The target is a methyltransferase domain-containing protein from Synechococcus.

Target sequence: MTYVLGTHSEELERLGRQHQIWQAEAMAAWDKAGFKSGDRLLDLGCGPGFASFDLAKRVGSTGQVLGIDQSPSYITYLNKQAAELQLPQLKA

Starting nanobody, numbered sequentially along the chain: QVQLVESGGGLVQPRGSLRLSCAASGFTVDYSPMSWYRQAPGKEREMVSTILFSADITNYSDSVKGRFTISRDNAKNTVYLHMNSLKPEDTAVYYCNASLLDNDPWGQGTQVTVSS

Predicted complex (target, then binder):
Amino acid sequence: MTYVLGTHSEELERLGRQHQIWQAEAMAAWDKAGFKSGDRLLDLGCGPGFASFDLAKRVGSTGQVLGIDQSPSYITYLNKQAAELQLPQLKA
Amino acid sequence: QVQLVESGGGLVQPRGSLRLSCAASGFTVDYSPMSWYRQAPGKEREMVSTILFSADITNYSDSVKGRFTISRDNAKNTVYLHMNSLKPEDTAVYYCNASLLDNDPWGQGTQVTVSS
Repeated sequence: MTYVLGTHSEELERLGRQHQIWQAEAMAAWDKAGFKSGDRLLDLGCGPGFASFDLAKRVGSTGQVLGIDQSPSYITYLNKQAAELQLPQLKA
Repeated sequence: QVQLVESGGGLVQPRGSLRLSCAASGFTVDYSPMSWYRQAPGKEREMVSTILFSADITNYSDSVKGRFTISRDNAKNTVYLHMNSLKPEDTAVYYCNASLLDNDPWGQGTQVTVSS
């Protein structure tokens, strides 16, 4: 199988840029859905966690965000960052 | 091609202030978690501060909380560590680190010495 030619750092930039483009619309949708402190949420297809960390901030330390992704490397990366930032409400 | 270069270290008196800079090349700081670590003589390297790809999500070690501030200037592709109320215990080599998907590059370090 041919592996992806781009670097993983370039992939992170692409995903981050994509998240930045849609962030305001996502936040507005979360407001309309009533997401709030203490909620327990799933982030399906979480990638390296751009949306997951926004959700973790919204639900706070009393809530939970569980990220789901088929990529083990994204899951490992996300969990590492959550631990370093002391965000126990976020895991994948 | 990925490189981090720290600068701004030096000798400073107690209760003084200093600003460290970490200039990045080969990637953009906008979308990567960036961290400062430090290592004092005879001690293990320890985390000082981390800033996530959002300026609102930061963490600080207890020993520096309230005195140090991490910030990001995306236009200059640079991360800063603003150090206030410096103590002799803050004497160390300060290192910049990035968390990329394929590696976690480190800078060469910049020496901060707080005289007693």

Nothing here has been measured; every structure and outcome is a computed prediction.

## Variant 1: Y31S

Tyr31, in the binder's CDR1, packs against target Glu13, Gly16, Arg17 and Phe50 and hydrogen-bonds to Gln20. When Y31S is introduced into the starting design, predicted binding declines. The variant cannot be placed on the target reliably, so its contacts are unknown. Serine is probably too small to cover the same surface.

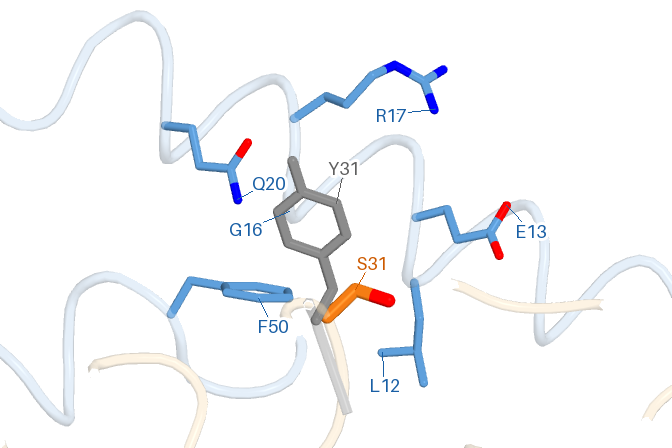
Y31S near target Glu13, Arg17 and Gln20, with the old side chain gray, the new one orange and target residues blue. Each close-up shows one of several predicted models, with close polar atoms joined by dashes; the text follows the consensus of the predictions, so the two can differ.

## Variant 2: L101M

Leu101, in CDR3, lies against target His8, Glu11, Leu12, Tyr74 and Tyr77. With L101M, the modeled complex is stabilized, and this variant becomes the incumbent. Methionine trades Glu11 for Ser73, while binder Val2 gains a backbone hydrogen bond to target Tyr3. A flexible, unbranched side chain may fit better among the aromatic rings.

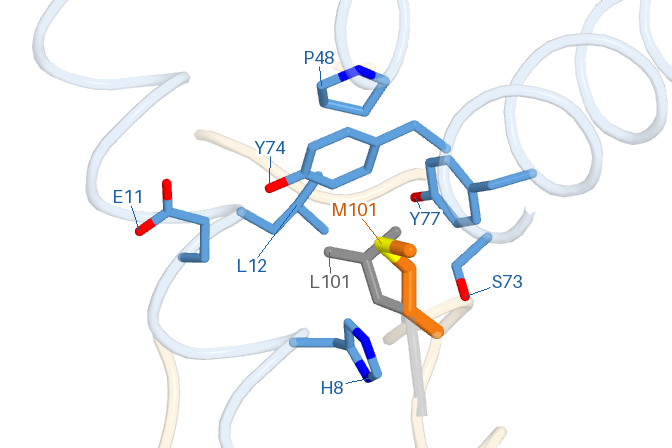
L101M with target His8, Leu12, Ser73, Tyr74 and Tyr77.

## Variant 3: D102L

In the incumbent, CDR3 residue Asp102 hydrogen-bonds to the target backbone from Gly6 through Ser9 and to the His8 and Ser9 side chains. Predicted target engagement is greatly reduced by D102L. Leucine merely packs on His8, and binder Val2 loses its hold on target Tyr3. The aspartate probably caps the start of a helix, accepting hydrogen bonds from exposed backbone amides as no hydrocarbon can.

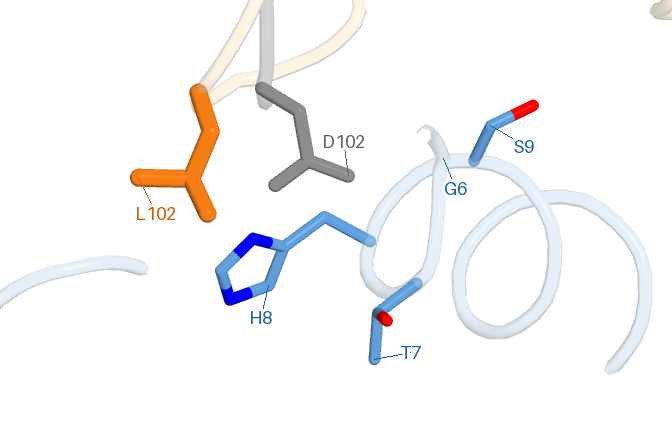
D102L beside target Gly6, Thr7, His8 and Ser9.

## Variant 4: D102S

D102S puts a small polar residue into the same hydrogen-bond network. Predicted binding declines, though less than with leucine. Serine also retains only the packing on target His8, suggesting that polarity alone cannot replace the carboxylate's reach and charge.

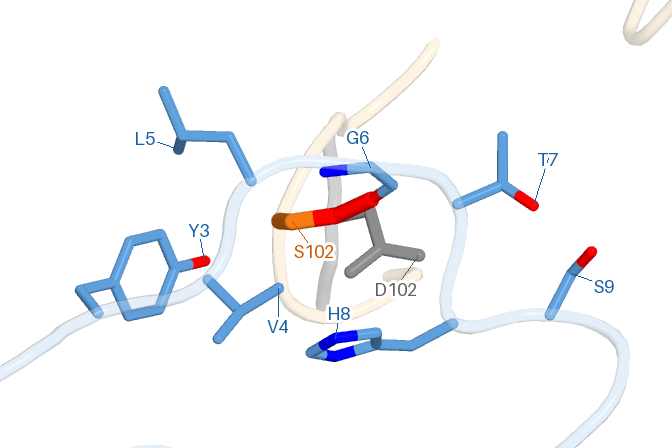
D102S beside the target segment from Tyr3 to Ser9.

## Variant 5: P33R

Pro33, in CDR1, rests on target Tyr77 and Gln81. Modeling P33R stabilizes the complex, giving a new incumbent. Arginine hydrogen-bonds to Gln81 and forms a salt bridge with Glu84. These polar contacts, unavailable to proline, likely outweigh the loss of packing by the binder's Phe53.

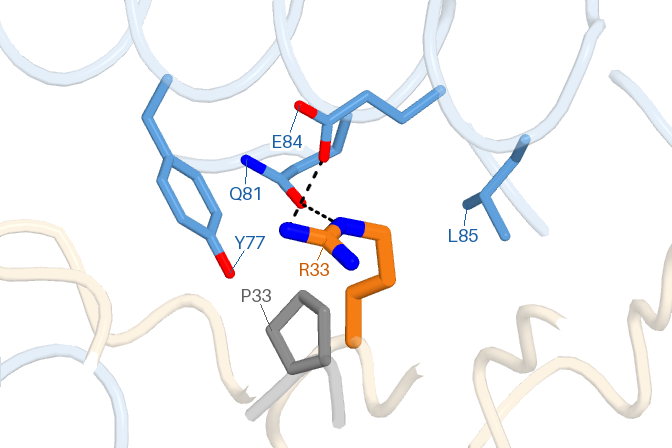
P33R with target Tyr77, Gln81, Glu84 and Leu85.

## Variant 6: A55S

Ala55, in CDR2, packs on target Phe53 and hydrogen-bonds through its backbone to Lys57. With A55S, predicted engagement is comparable to that of the incumbent, which is retained. Serine preserves these contacts and adds a hydrogen bond to target Asp54, perhaps only repaying the cost of taking its hydroxyl out of water.

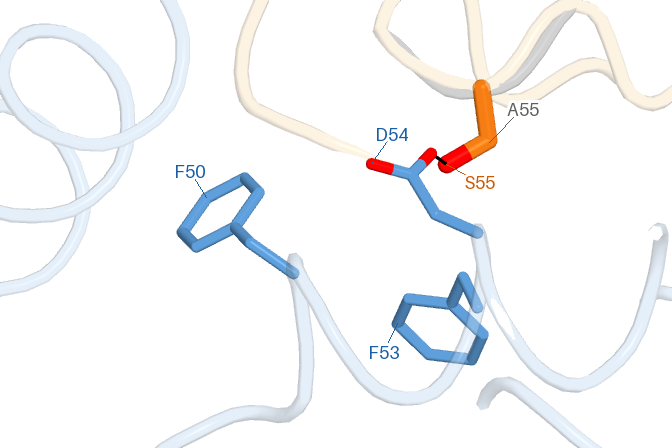
A55S near target Phe50, Phe53 and Asp54.

## Variant 7: Y31D

Binder Tyr31 still spans target Glu13, Gly16, Arg17, Gln20 and Phe50. When Y31D is introduced, predicted binding declines. Aspartate keeps a hydrogen bond to Gln20, but loses Arg17 and Phe50 and brings a negative charge close to Glu13. Together with Y31S, this suggests that the ring's broad surface matters, with repulsion an added penalty here.

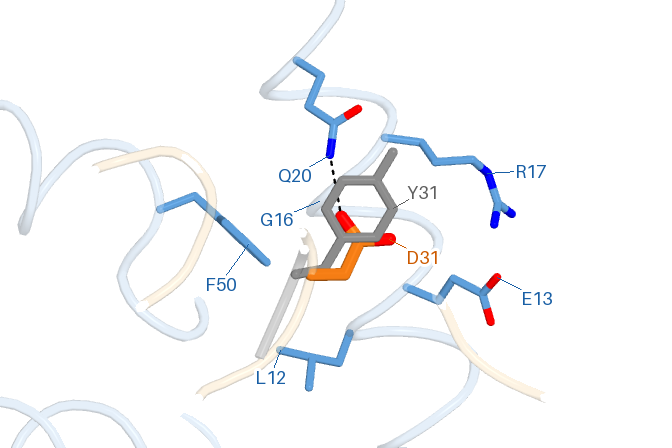
Y31D with target Glu13, Gly16, Arg17, Gln20 and Phe50.

## Variant 8: F27W

Phe27, in CDR1, only grazes target Leu5 and Glu13. The modeled complex is stabilized by F27W, and the variant takes over as incumbent. Tryptophan itself just brushes Glu13, so the contacts do not explain the gain.

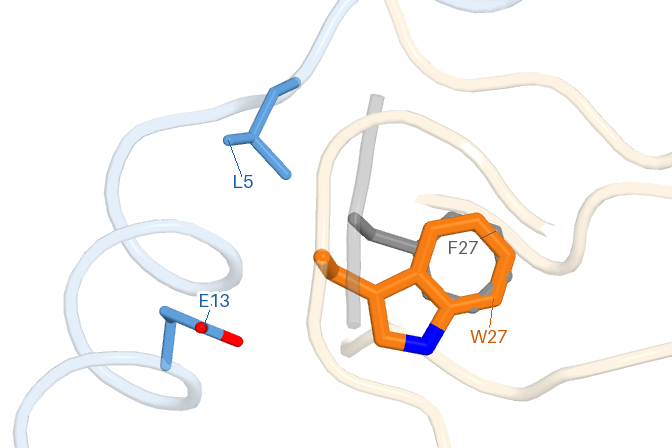
F27W near target Leu5 and Glu13.

## Variant 9: R33P

R33P restores the original proline in place of an arginine that bonds to target Gln81 and Glu84 and packs on Leu85, albeit near the like-charged Lys80. Predicted engagement falls sharply. Proline touches only Gln81. The reversal supports the inference that arginine's polar contacts are worth more than any repulsion from Lys80.

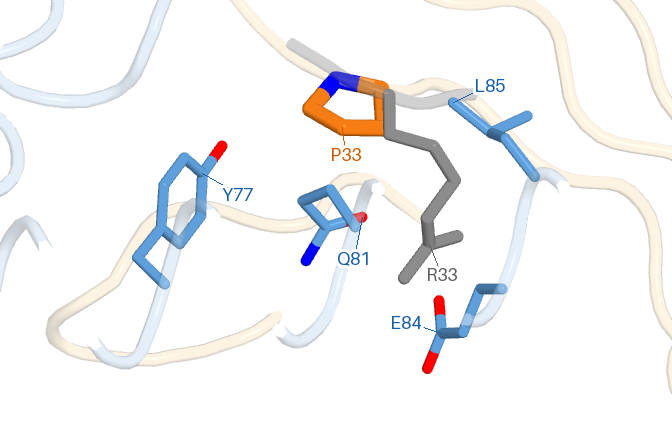
R33P with target Tyr77, Gln81, Glu84 and Leu85.

## Variant 10: A55S

A55S is now made in the Trp27 background, where binder Ala55 still contacts target Phe53 and Lys57. Predicted binding improves, and this variant becomes the incumbent. Serine hydrogen-bonds to both the side chain and the backbone of target Asp54, while binder Trp27 gains packing on target Leu5 and Ser9. The contrast with variant 6 suggests that a small mutation's value can depend on how the rest of the binder sits.

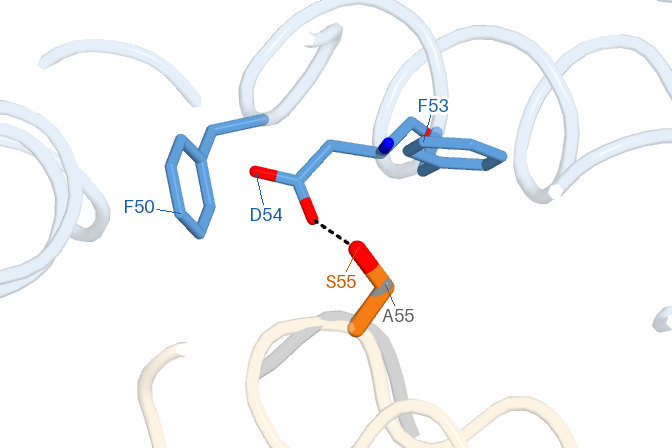
A55S in the Trp27 background, near target Phe50, Phe53 and Asp54.

## Variant 11: V29I

Val29, in CDR1, has no persistent contact with the target. With V29I, the modeled complex is destabilized. Isoleucine makes no lasting contact either, but nearby Trp27 loses its packing on target Leu5 and Ser9. The extra bulk may shift the loop, although the contacts establish no direct cause.

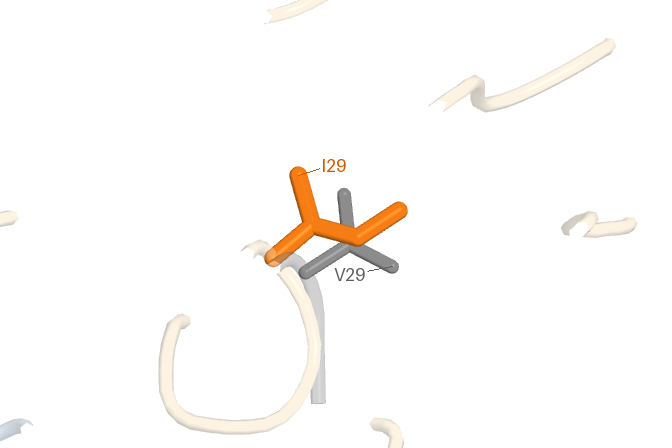
V29I, with no target residue close enough to be drawn.

## Variant 12: N59H

Asn59, in CDR2, hydrogen-bonds to the backbone of target Glu84 and packs on Leu85 and Gln86. Predicted engagement is reduced by N59H. Histidine keeps the packing but loses the hydrogen bond, probably because its ring cannot present a donor where the amide does.

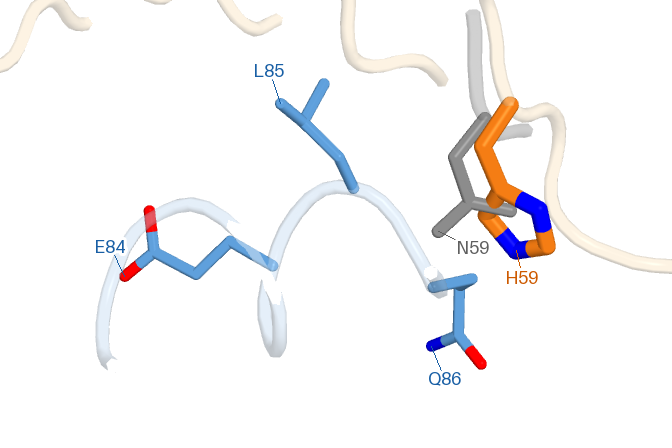
N59H beside target Glu84, Leu85 and Gln86.

## Variant 13: L100Q

Leu100, in CDR3, hydrogen-bonds through its backbone to target Ser9. When L100Q is introduced, predicted binding declines steeply. Glutamine scarcely reaches Ser9, and binder Val2 and Gln3 lose contacts with the target's N-terminal segment. Leucine's side chain may act indirectly, holding the loop in shape through hydrophobic packing.

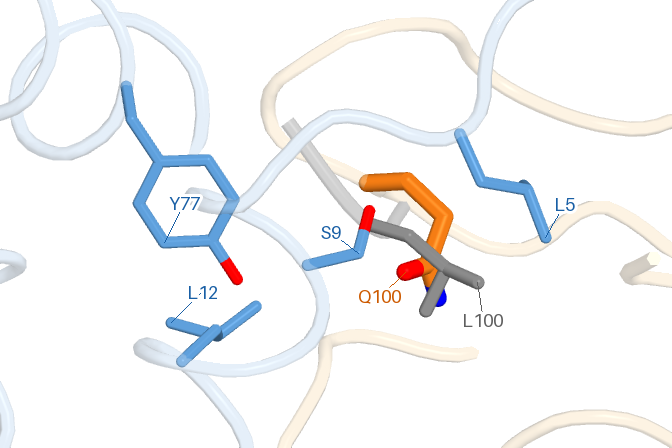
L100Q near target Leu5, Ser9, Leu12 and Tyr77.

## Variant 14: S55K

Binder Ser55 packs on target Phe53 and hydrogen-bonds to Asp54 and Lys57. Modeling S55K strongly destabilizes the complex. Lysine finds no stable partner, and binder Ser54 loses target Gln23 and Phe50. A site that accepts alanine and serine is probably too cramped for lysine, whose charge may also be repelled by target Lys57.

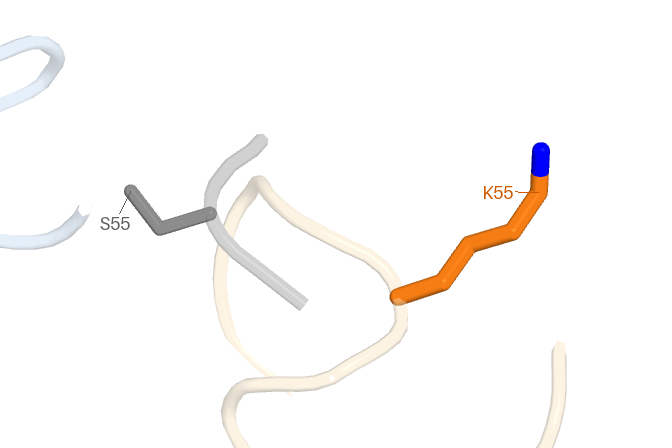
S55K with the old binder laid onto the new pose and no target residue close enough to be drawn.

## Variant 15: I57M

Ile57, in CDR2, packs against target Phe53, Lys57, Leu85 and Leu87. With I57M, predicted engagement is far below the incumbent's. Methionine keeps Lys57 and Leu87 but loses Phe53 and Leu85. This hydrophobic patch appears to prefer a compact, branched shape, in contrast to the site around binder residue 101.

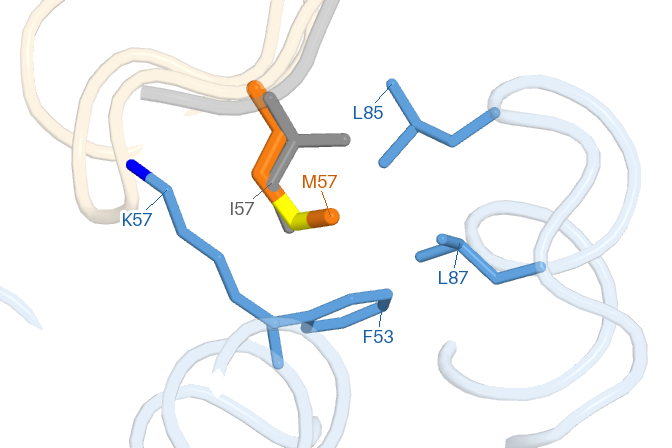
I57M with target Phe53, Lys57, Leu85 and Leu87.

## Variant 16: L100N

L100N places a shorter amide at the position whose backbone bonds to target Ser9. Predicted binding declines, though less severely than with glutamine. Asparagine hydrogen-bonds to Ser9 and packs against it, while binder Trp27 loses target Ser9 and Leu12. Both amides fall short of leucine, consistent with a hydrophobic role in supporting the loop.

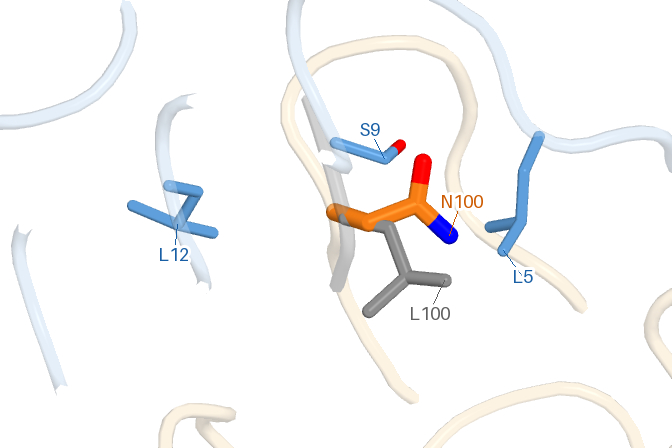
L100N near target Leu5, Ser9 and Leu12.

## What the predictions favor

The best design overall is variant 10, carrying F27W/P33R/A55S/L101M. It has a confidently modeled interface and is predicted to bind far better than the starting design.

Final sequence: QVQLVESGGGLVQPRGSLRLSCAASGWTVDYSRMSWYRQAPGKEREMVSTILFSSDITNYSDSVKGRFTISRDNAKNTVYLHMNSLKPEDTAVYYCNASLMDNDPWGQGTQVTVSS

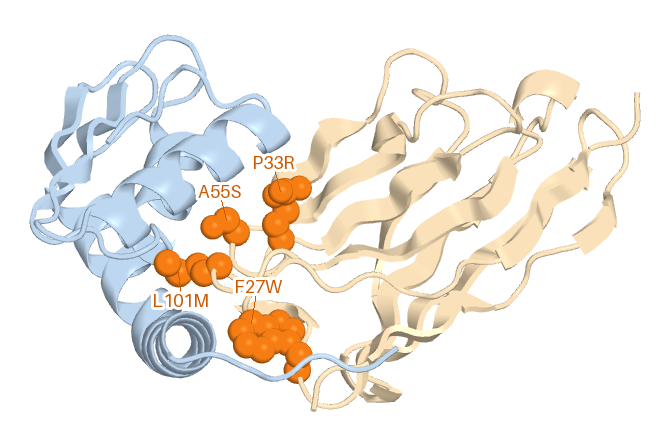
The whole final complex, with the target pale blue, the binder pale orange and side chains that differ from the start as orange spheres.

In CDR3, the predictions favor aspartate at 102 to cap the target helix at Thr7 to Ser9, flexible methionine at 101 against target His8, Tyr74 and Tyr77, and hydrophobic leucine at 100. In CDR1, they favor tyrosine at 31 across target Glu13 to Gln20, arginine at 33 toward Gln81 and Glu84, and tryptophan at 27, which in the final model packs on target Leu5, Ser9, Leu12 and Glu13. In CDR2, they favor a small hydroxyl at 55 for target Asp54, branched isoleucine at 57 for the patch around Phe53 and Leu85, and asparagine at 59 for the Glu84 backbone.

The changes to avoid, by these predictions, are loss of the carboxylate at 102, small polar or acidic residues at 31, proline at 33 and amides at 100. Lysine at 55, methionine at 57, histidine at 59 and added bulk at 29 are also disfavored.